Mutating a nanobody against a bacterial YgjP-like protein

The target was a bacterial protein containing a YgjP-like metallopeptidase domain. The site was a largely helical surface, edged by strands and loops, with a mixture of hydrophobic and charged side chains. All structures and binding outcomes described here came from computation, and none was measured.

Target sequence: MEIIYKPIRHAYAKITKEGNLQLCIPSRLRDNQKFKEQLLEKGEKLLLRYNKKNHIQSVTDEYVLLFGEQVPLQEVTSSPKKLATELKHILYDYAKPLFDEYSEKLKTPYNELKIRKVTAKWGSCTSDQRMMLNTNLVHLPTRLIQYVIIHEACHLKIKNHSPRFRNLVEIYCPNYKLLRKELRSFILK

Starting nanobody sequence: EVQLVESGGGLVQAGGSLRLSCAASGSIFRIRLVGWYRQAPGKQRVVVASIDPQALTIYSNSVKGRFTISRDNAKNTVYLQMNSLKPEDTAVYYCWLSRFRGRSYWGQGTQVTVSS

Structure prediction before any mutation:
């Protein structure tokens, strides 16, 4: 994803021929963080719709979908046989610092993080504080991955899906209901 | 291999501003979580801000509203705009890239000193 500042009147988002999100922002709005966040949210929705409409696959001979964007396969791995391991490393490297940060914010440690390819769920937190993320999350836009991270981190404090748990998730993820709905549109089954 | 070069540190009066830059060499910058840590004298290195490949940001509570992290993937560069600086912001600031194949990448650090 790229952010480009131009002498234009109106901001826009587009998807490049390579399948990448590009945000073009008027130079006068460079320091307007709220505007940039709103445009980014619209851009990620555009990327999701684009990938669905064009039947963009997670992995092909030419590219792998990373964080919702097409990345040339040779940039990710030297060998197709190593791709599954590289995807686990990429997701782990993204998620580990975020779990550490939310563990600190929640004042509750966790024991480990593992990345596994499973068919039933996007993530889990065991009663003994072991975190798991599904490898397939690596293909999704990072807002959806962060939602899963926040959701599982909140289970360090509250082990059920009560209103109290949902309120805790909402503190760290105010738009969680929208993100949960968007995540359900991706197939695990 | 990835190398990180920070710049923009220095001495500034309280209430002032500084902009830190970190240029990364090597591949795959655009798919990494990147950020800034700081270490005050006698304290542990702590996170200041991070920004992900989709430009989602996370700030520590102590800097939220005053500091702004941004990235330019075309230039392999991450920035930290620091406004309304306070003496407690005095620290060595480190650029950081998320671990890749079990290895975290750190810059050498740049000193920021805020005089009262």
């Amino acid at each position: 994803m790229e952010i480009i500042y131009k002498p234009i009147r109106h901001a826009y988002a587009k998807i490049t021929k390579e399948g990448n999100l590009q945000l073009c922002i008027p130079s006068r709005l460079r320091d307007n963080q709220k505007f940039k966040e709103q445009l980014l949210e619209k851009g990620e929705k555009l990327l999701l719709r684009y990938n669905k409409k064009n039947h963009i696959q997670s992995v092909t001979d030419e590219y792998v979908l990373l964080f919702g964007e097409q990345v040339p396969l040779q940039e990710v791995t030297s060998s197709p046989k190593k791709l599954a391991t590289e995807l686990k490393h990429i997701l782990y490297d993204y998620a580990k610092p975020l779990f550490d940060e939310y563990s600190e914010k929640l004042k509750t440690p966790y024991n480990e993080l593992k990345i596994r390819k499973v068919t039933a769920k996007w993530g889990s937190c065991t009663s003994d504080q072991r975190m798991m993320l599904n490898t397939n999350l690596v293909h999704l836009p990072t807002r959806l991955i962060q939602y899963v991270i926040i959701h599982e981190a909140c289970h360090l404090k509250i082990k059920n899906h009560s209103p109290r748990f949902r309120n805790l998730v909402e503190i760290y993820c105010p738009n969680y209901k929208l993100l949960r709905k968007e995540l359900r549109s991706f197939i695990l089954k | 291999e990835v190398q990180l070069v920070e710049s923009g540190g220095g001495l500034v009066q309280a209430g002032g501003s500084l902009r830190l830059s970190c240029a990364a060499s090597g591949s795959i910058f655009r798919i990494r979580l990147v950020g800034w840590y700081r270490q005050a004298p006698g304290k542990q290195r702590v996170v200041v801000a991070s920004i992900d490949p989709q430009a989602l940001t996370i700030y520590s509570n102590s800097v939220k509203g005053r500091f702004t992290i941004s990235r330019d993937n075309a230039k392999n560069t991450v920035y930290l705009q620091m406004n309304s600086l306070k003496p407690e912001d005095t620290a060595v600031y480190y650029c950081w890239l998320s671990r890749f194949r079990g290895r975290s990448y750190w810059g050498q650090g740049t000193q920021v000193t805020v005089s009262s």

Residues are numbered sequentially along each chain, without an antibody numbering scheme. Every mutation was made in the nanobody and compared with the baseline, meaning the best design up to that point.

Round 1 changed I to L at position 31 in CDR1, where the isoleucine lay against target L66 and I90. The mutant was predicted to bind better and became the baseline. Leucine kept the contact with L66 and exchanged I90 for V71. The two side chains are equally large, so the gain probably came from a shape better suited to this hydrophobic patch.

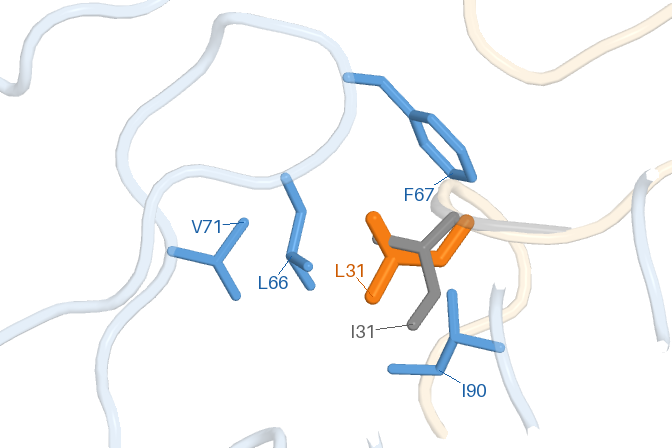
I to L at position 31 near target L66, F67, V71 and I90, with the old side chain gray, the new one orange and target residues blue. Dashes in these pictures mark polar contacts in a single prediction; the text goes by what most predictions agree on, which may be fewer bonds.

Round 2 changed R to I at position 99 in CDR3, where the arginine only grazed target D93. Predicted affinity was lower. Isoleucine grazed D93 too, and nanobody R32 gained a salt bridge to it. The contacts offer little explanation, though a positive charge may be useful near that aspartate.

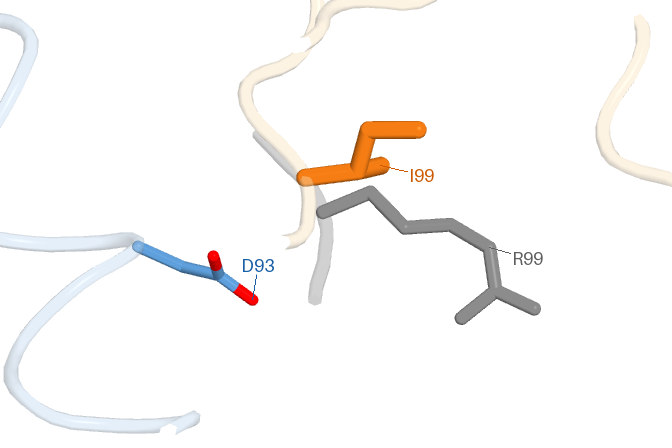
R to I at position 99, with target D93.

In round 3, R to H at position 101 replaced a CDR3 residue whose backbone hydrogen-bonded to target D93. The predicted effect was probably negative. Histidine lost that bond and only brushed target E75, V76, T77 and E86. A shorter, mostly neutral side chain may suit these acidic surroundings less well.

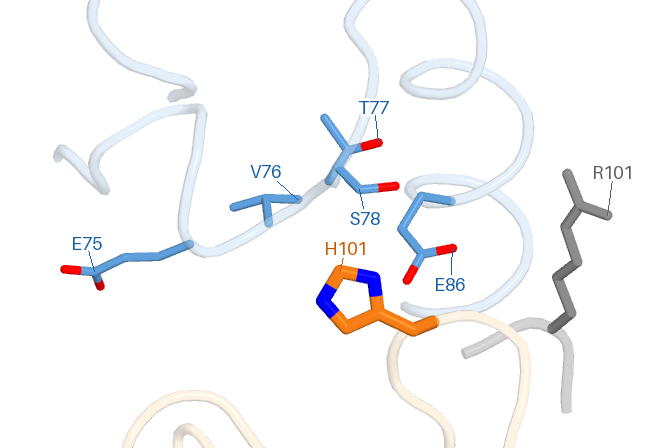
R to H at position 101, with the old binder overlaid on the new pose near target E75, V76, T77 and E86.

Round 4 took the same arginine, with its backbone bond to target D93, and changed R to L at position 101. This design was predicted to bind far worse. The backbone bond survived and leucine rested against target H89, which suggests that the loss lay in the side chain, perhaps its charge.

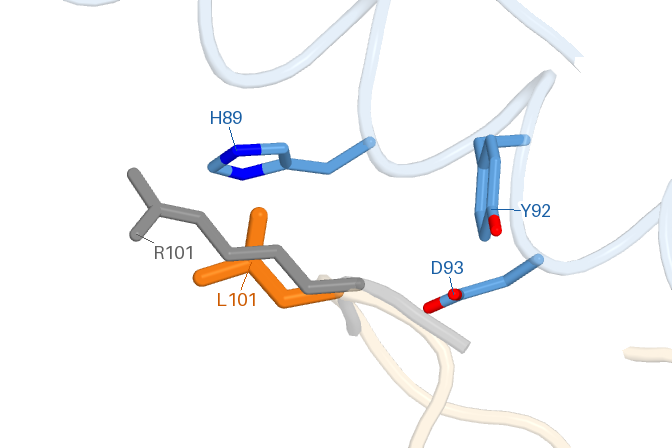
R to L at position 101, with target H89, Y92 and D93.

Round 5 changed L to P at position 56 in CDR2, where the leucine nestled among target L40, T142, R143 and Q146. Predicted affinity was far lower, and the complex could not be modelled with confidence. Proline has less reach and restricts the backbone, so it may have both emptied this spot and distorted the loop.

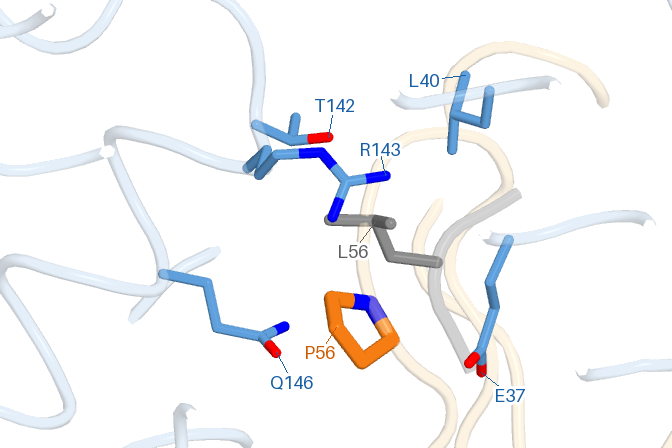
L to P at position 56, with target L40, T142, R143 and Q146.

Round 6 changed I to L at position 58 in CDR2, which had touched target E101 and Y102. The predicted effect was positive, and the mutation joined the baseline. Leucine contacted target L98 and E101, while nanobody L33 reached target Y94 and nanobody R99 formed a salt bridge with target D93. A small adjustment in fit along this helix may account for the gain.

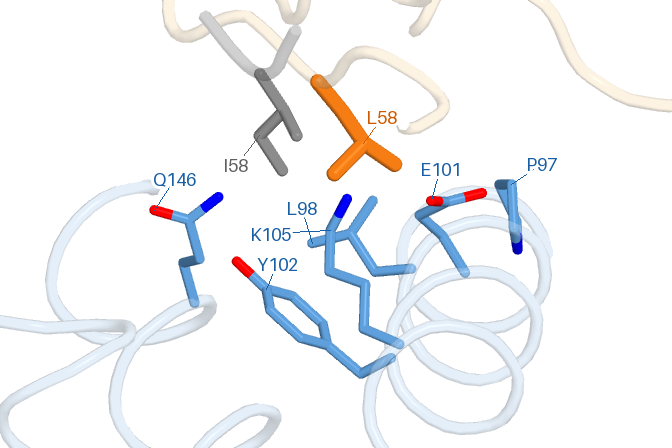
I to L at position 58, with target L98, E101 and Y102.

Round 7 tried R to L at position 101 on the updated baseline, where the arginine touched target V76 and made hydrogen bonds with the backbone of target Q74 and, through its own backbone, with E86. The mutant was predicted to bind worse. Leucine gave up those contacts for target H89. Every replacement here was consistent with a preference for a long, positive side chain.

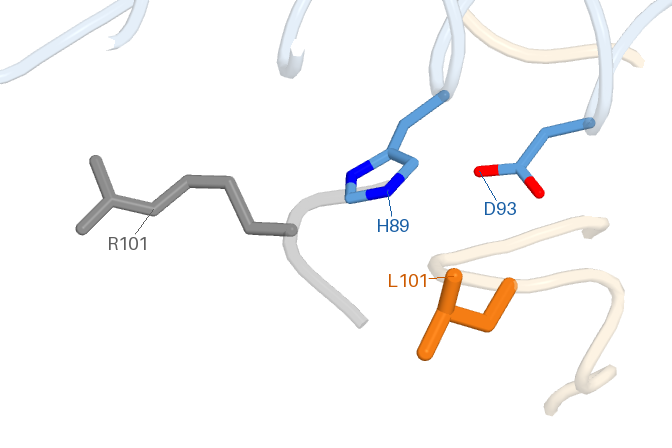
R to L at position 101, with the old binder overlaid on the new pose near target H89 and D93.

In round 8, R to Y at position 32 altered a CDR1 residue with no consistent target contact. The predicted effect was strongly negative. Tyrosine found no steady partner either, and nanobody L33, Q54 and F100 lost contacts with target Y94, P141 and L66, respectively, while others formed. Any cause was probably indirect.

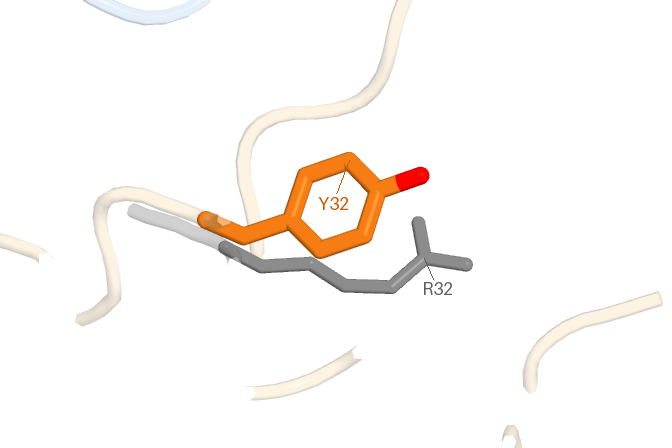
R to Y at position 32, with no target residue close enough to be drawn.

Round 9 changed I to F at position 28 in CDR1, where the isoleucine leaned on target E75. Predicted affinity was much lower. The ring touched target V71, P72 and E75, but the nanobody shifted, and its R30 lost a salt bridge to E75 while its L31 left V71. The extra bulk seems to have displaced useful neighbours.

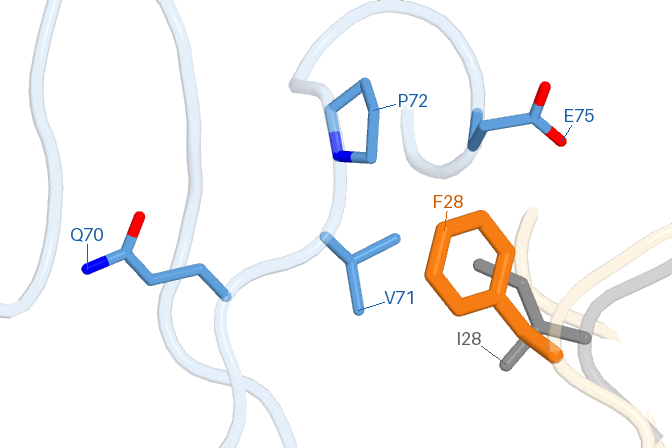
I to F at position 28, with the old binder overlaid on the new pose near target V71, P72 and E75.

Round 10 combined R to Q at position 99 with F to L at position 100. The arginine had touched target H89 and held D93 by a salt bridge and a backbone hydrogen bond, and the phenylalanine had lain against target L66, E75, V76 and I90. The pair was predicted to bind worse. Glutamine merely skimmed D93, and leucine made only a backbone bond to it. Either the lost charge or the lost aromatic contacts could have been responsible.

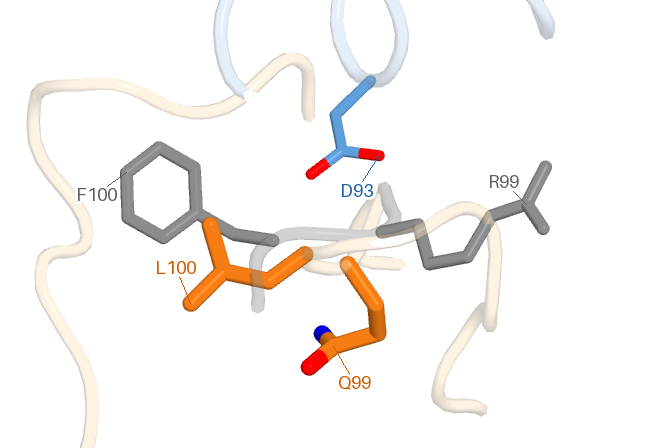
R to Q at position 99 and F to L at position 100, with the old binder overlaid on the new pose near target D93.

Round 11 changed L to R at position 58, which had contacted target L98 and E101. The predicted effect was negative. Arginine gained a salt bridge to target E101 and a hydrogen bond to Y102, but it left L98 and came close to the positive K105. Repulsion and poorer hydrophobic fit may have outweighed the new bonds.

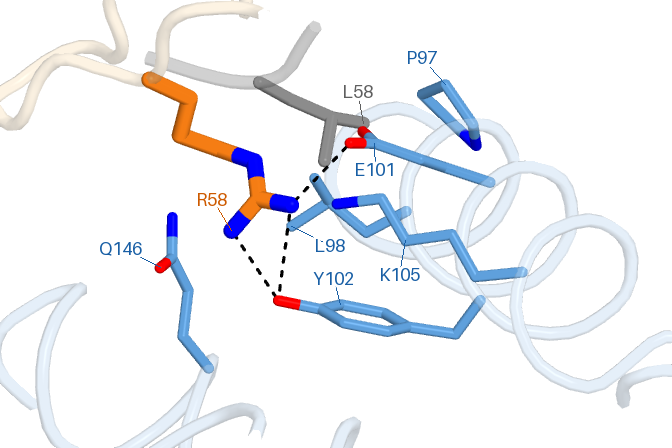
L to R at position 58, with target L98, E101, Y102 and K105.

Round 12 changed A to W at position 55 in CDR2, where the alanine scarcely reached target M1, I3 and L40. Predicted affinity was about the same, and the baseline stayed. Tryptophan settled against M1 and I3, so there was room for it, but the cost of accommodating a large, rigid ring may have cancelled the benefit.

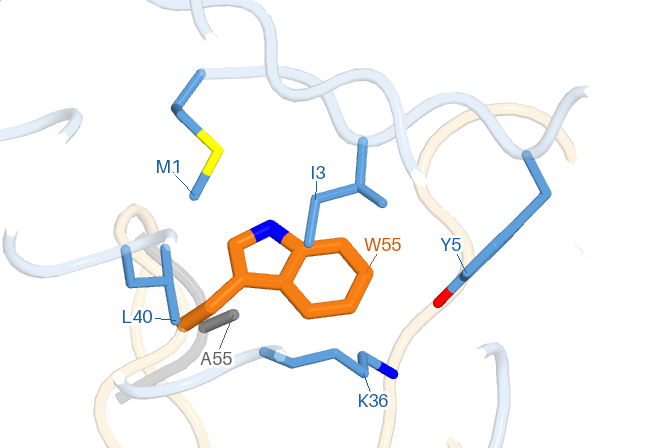
A to W at position 55, with target M1, I3 and L40.

Round 13 paired I to D at position 28 with Q to N at position 54 in CDR2. The isoleucine had touched target E75. The glutamine had rested against target F67, P141 and T142, hydrogen-bonding to the F67 backbone and to both backbone and side chain of T142. This design was predicted to bind better, and both mutations were carried forward. Aspartate had no steady target contact, while asparagine kept the hydrogen bonds with a shorter, less flexible side chain. That economy may have helped, but neither mutation was tested alone.

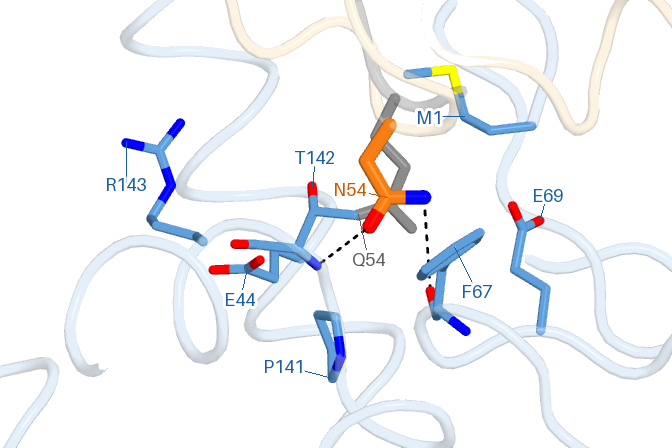
Q to N at position 54, with target F67, P141 and T142.

In round 14, P to V at position 53 replaced a CDR2 residue lying against target F67. Predicted affinity was far lower. Valine still touched F67, so the contacts do not explain the drop. Proline may have been holding the loop in shape for its hydrogen-bonding neighbours.

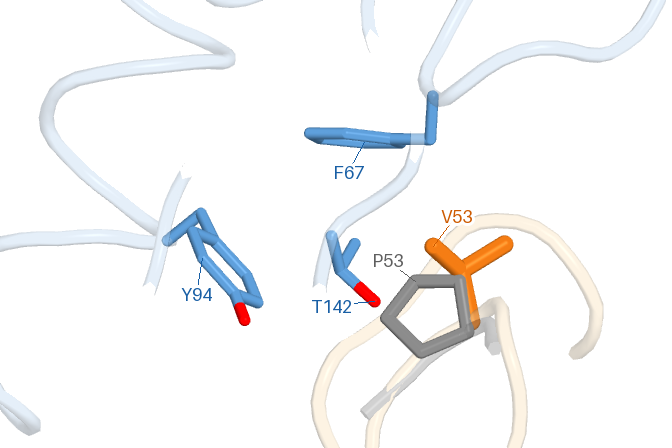
P to V at position 53, with target F67, Y94 and T142.

Round 15 returned to R to Y at position 32, where the arginine still lacked a steady partner. The predicted effect was roughly neutral, and the mutation was not kept. This time tyrosine reached target I90 and D93, perhaps offsetting whatever it had cost in round 8. The same mutation can fare differently on different baselines.

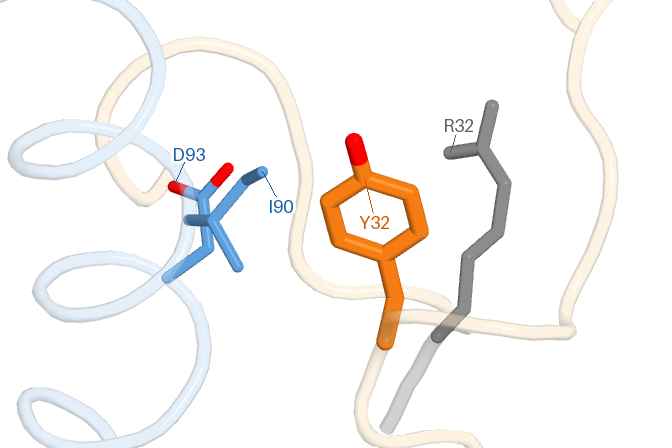
R to Y at position 32, with target I90 and D93.

Round 16 changed N to Y at position 54, where the asparagine hydrogen-bonded to target F67 and T142. The mutant was predicted to bind much worse. Tyrosine touched target L40, F67 and P141 and kept the bond to the F67 backbone, but lost those to T142. Glutamine and asparagine had both made them, suggesting that this spot favors an amide.

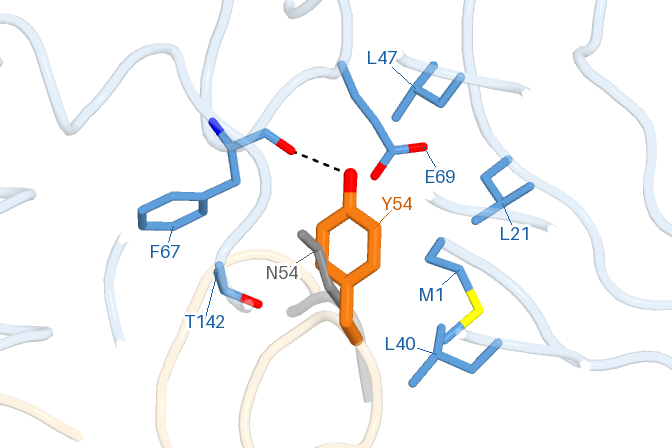
N to Y at position 54, with target L40, F67 and T142.

Round 17 combined A to G at position 55 with F to P at position 100. The alanine had been in faint contact with target M1, I3 and L40, and the phenylalanine had covered target L66 and I90. The predicted effect was strongly negative. Glycine hardly touched the target, and proline contacted only D93. Lost hydrophobic contact or altered backbone flexibility in either loop could explain it, and the two mutations cannot be separated.

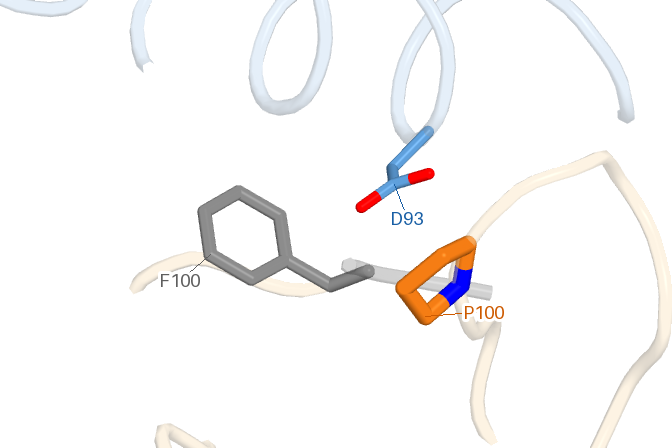
F to P at position 100, with the old binder overlaid on the new pose near target D93.

Round 18 changed A to L at position 55, again starting from light contact with target M1, I3 and L40. Predicted affinity was higher, and the mutation was kept. Leucine lay against target M1, E2 and I3, and nanobody N54 and R30 gained contacts with target M1 and V71, respectively. A medium-sized, flexible side chain apparently fitted the target's N-terminus better than alanine or tryptophan.

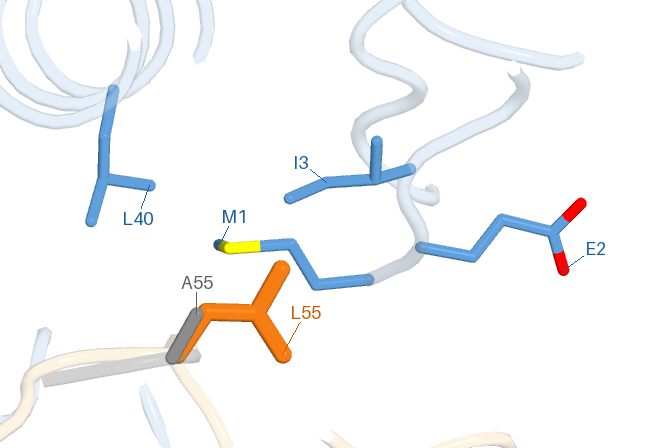
A to L at position 55, with target M1, E2, I3 and L40.

The round 18 design was the best overall and was predicted to bind far better than the start, with a confidently modelled interface. It carried D28, L31, N54, L55 and L58.

Final nanobody sequence: EVQLVESGGGLVQAGGSLRLSCAASGSDFRLRLVGWYRQAPGKQRVVVASIDPNLLTLYSNSVKGRFTISRDNAKNTVYLQMNSLKPEDTAVYYCWLSRFRGRSYWGQGTQVTVSS

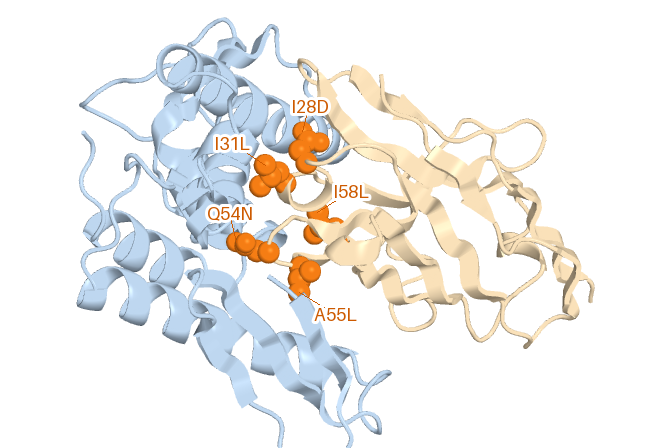
The whole final complex, with the target pale blue, the nanobody pale orange and side chains that differ from the start as orange spheres.

Taken together, the predictions favored a closely fitted CDR2. On the nanobody, that meant proline at 53 against target F67, an amide at 54 bonding to target F67 and T142, leucine at 55 on the target's N-terminus and leucine at 56 against target L40, T142 and R143. Nanobody D52, never mutated, hydrogen-bonded to target Y94, T142 and Q146. Leucine was also favored at 31, beside target L66, and at 58, although that residue had no clear contact in the final model.

Around the acidic target residues E75 and D93, the predictions favored keeping the nanobody's arginines at 99 and 101, and its R30 and R32 supplied the final salt bridges. Phenylalanine at 100 seemed worth keeping, though it was replaced only in paired mutations. The predictions argued against aromatic rings at 28 and 54, proline at 56 and a positive charge at 58, even where these added contacts.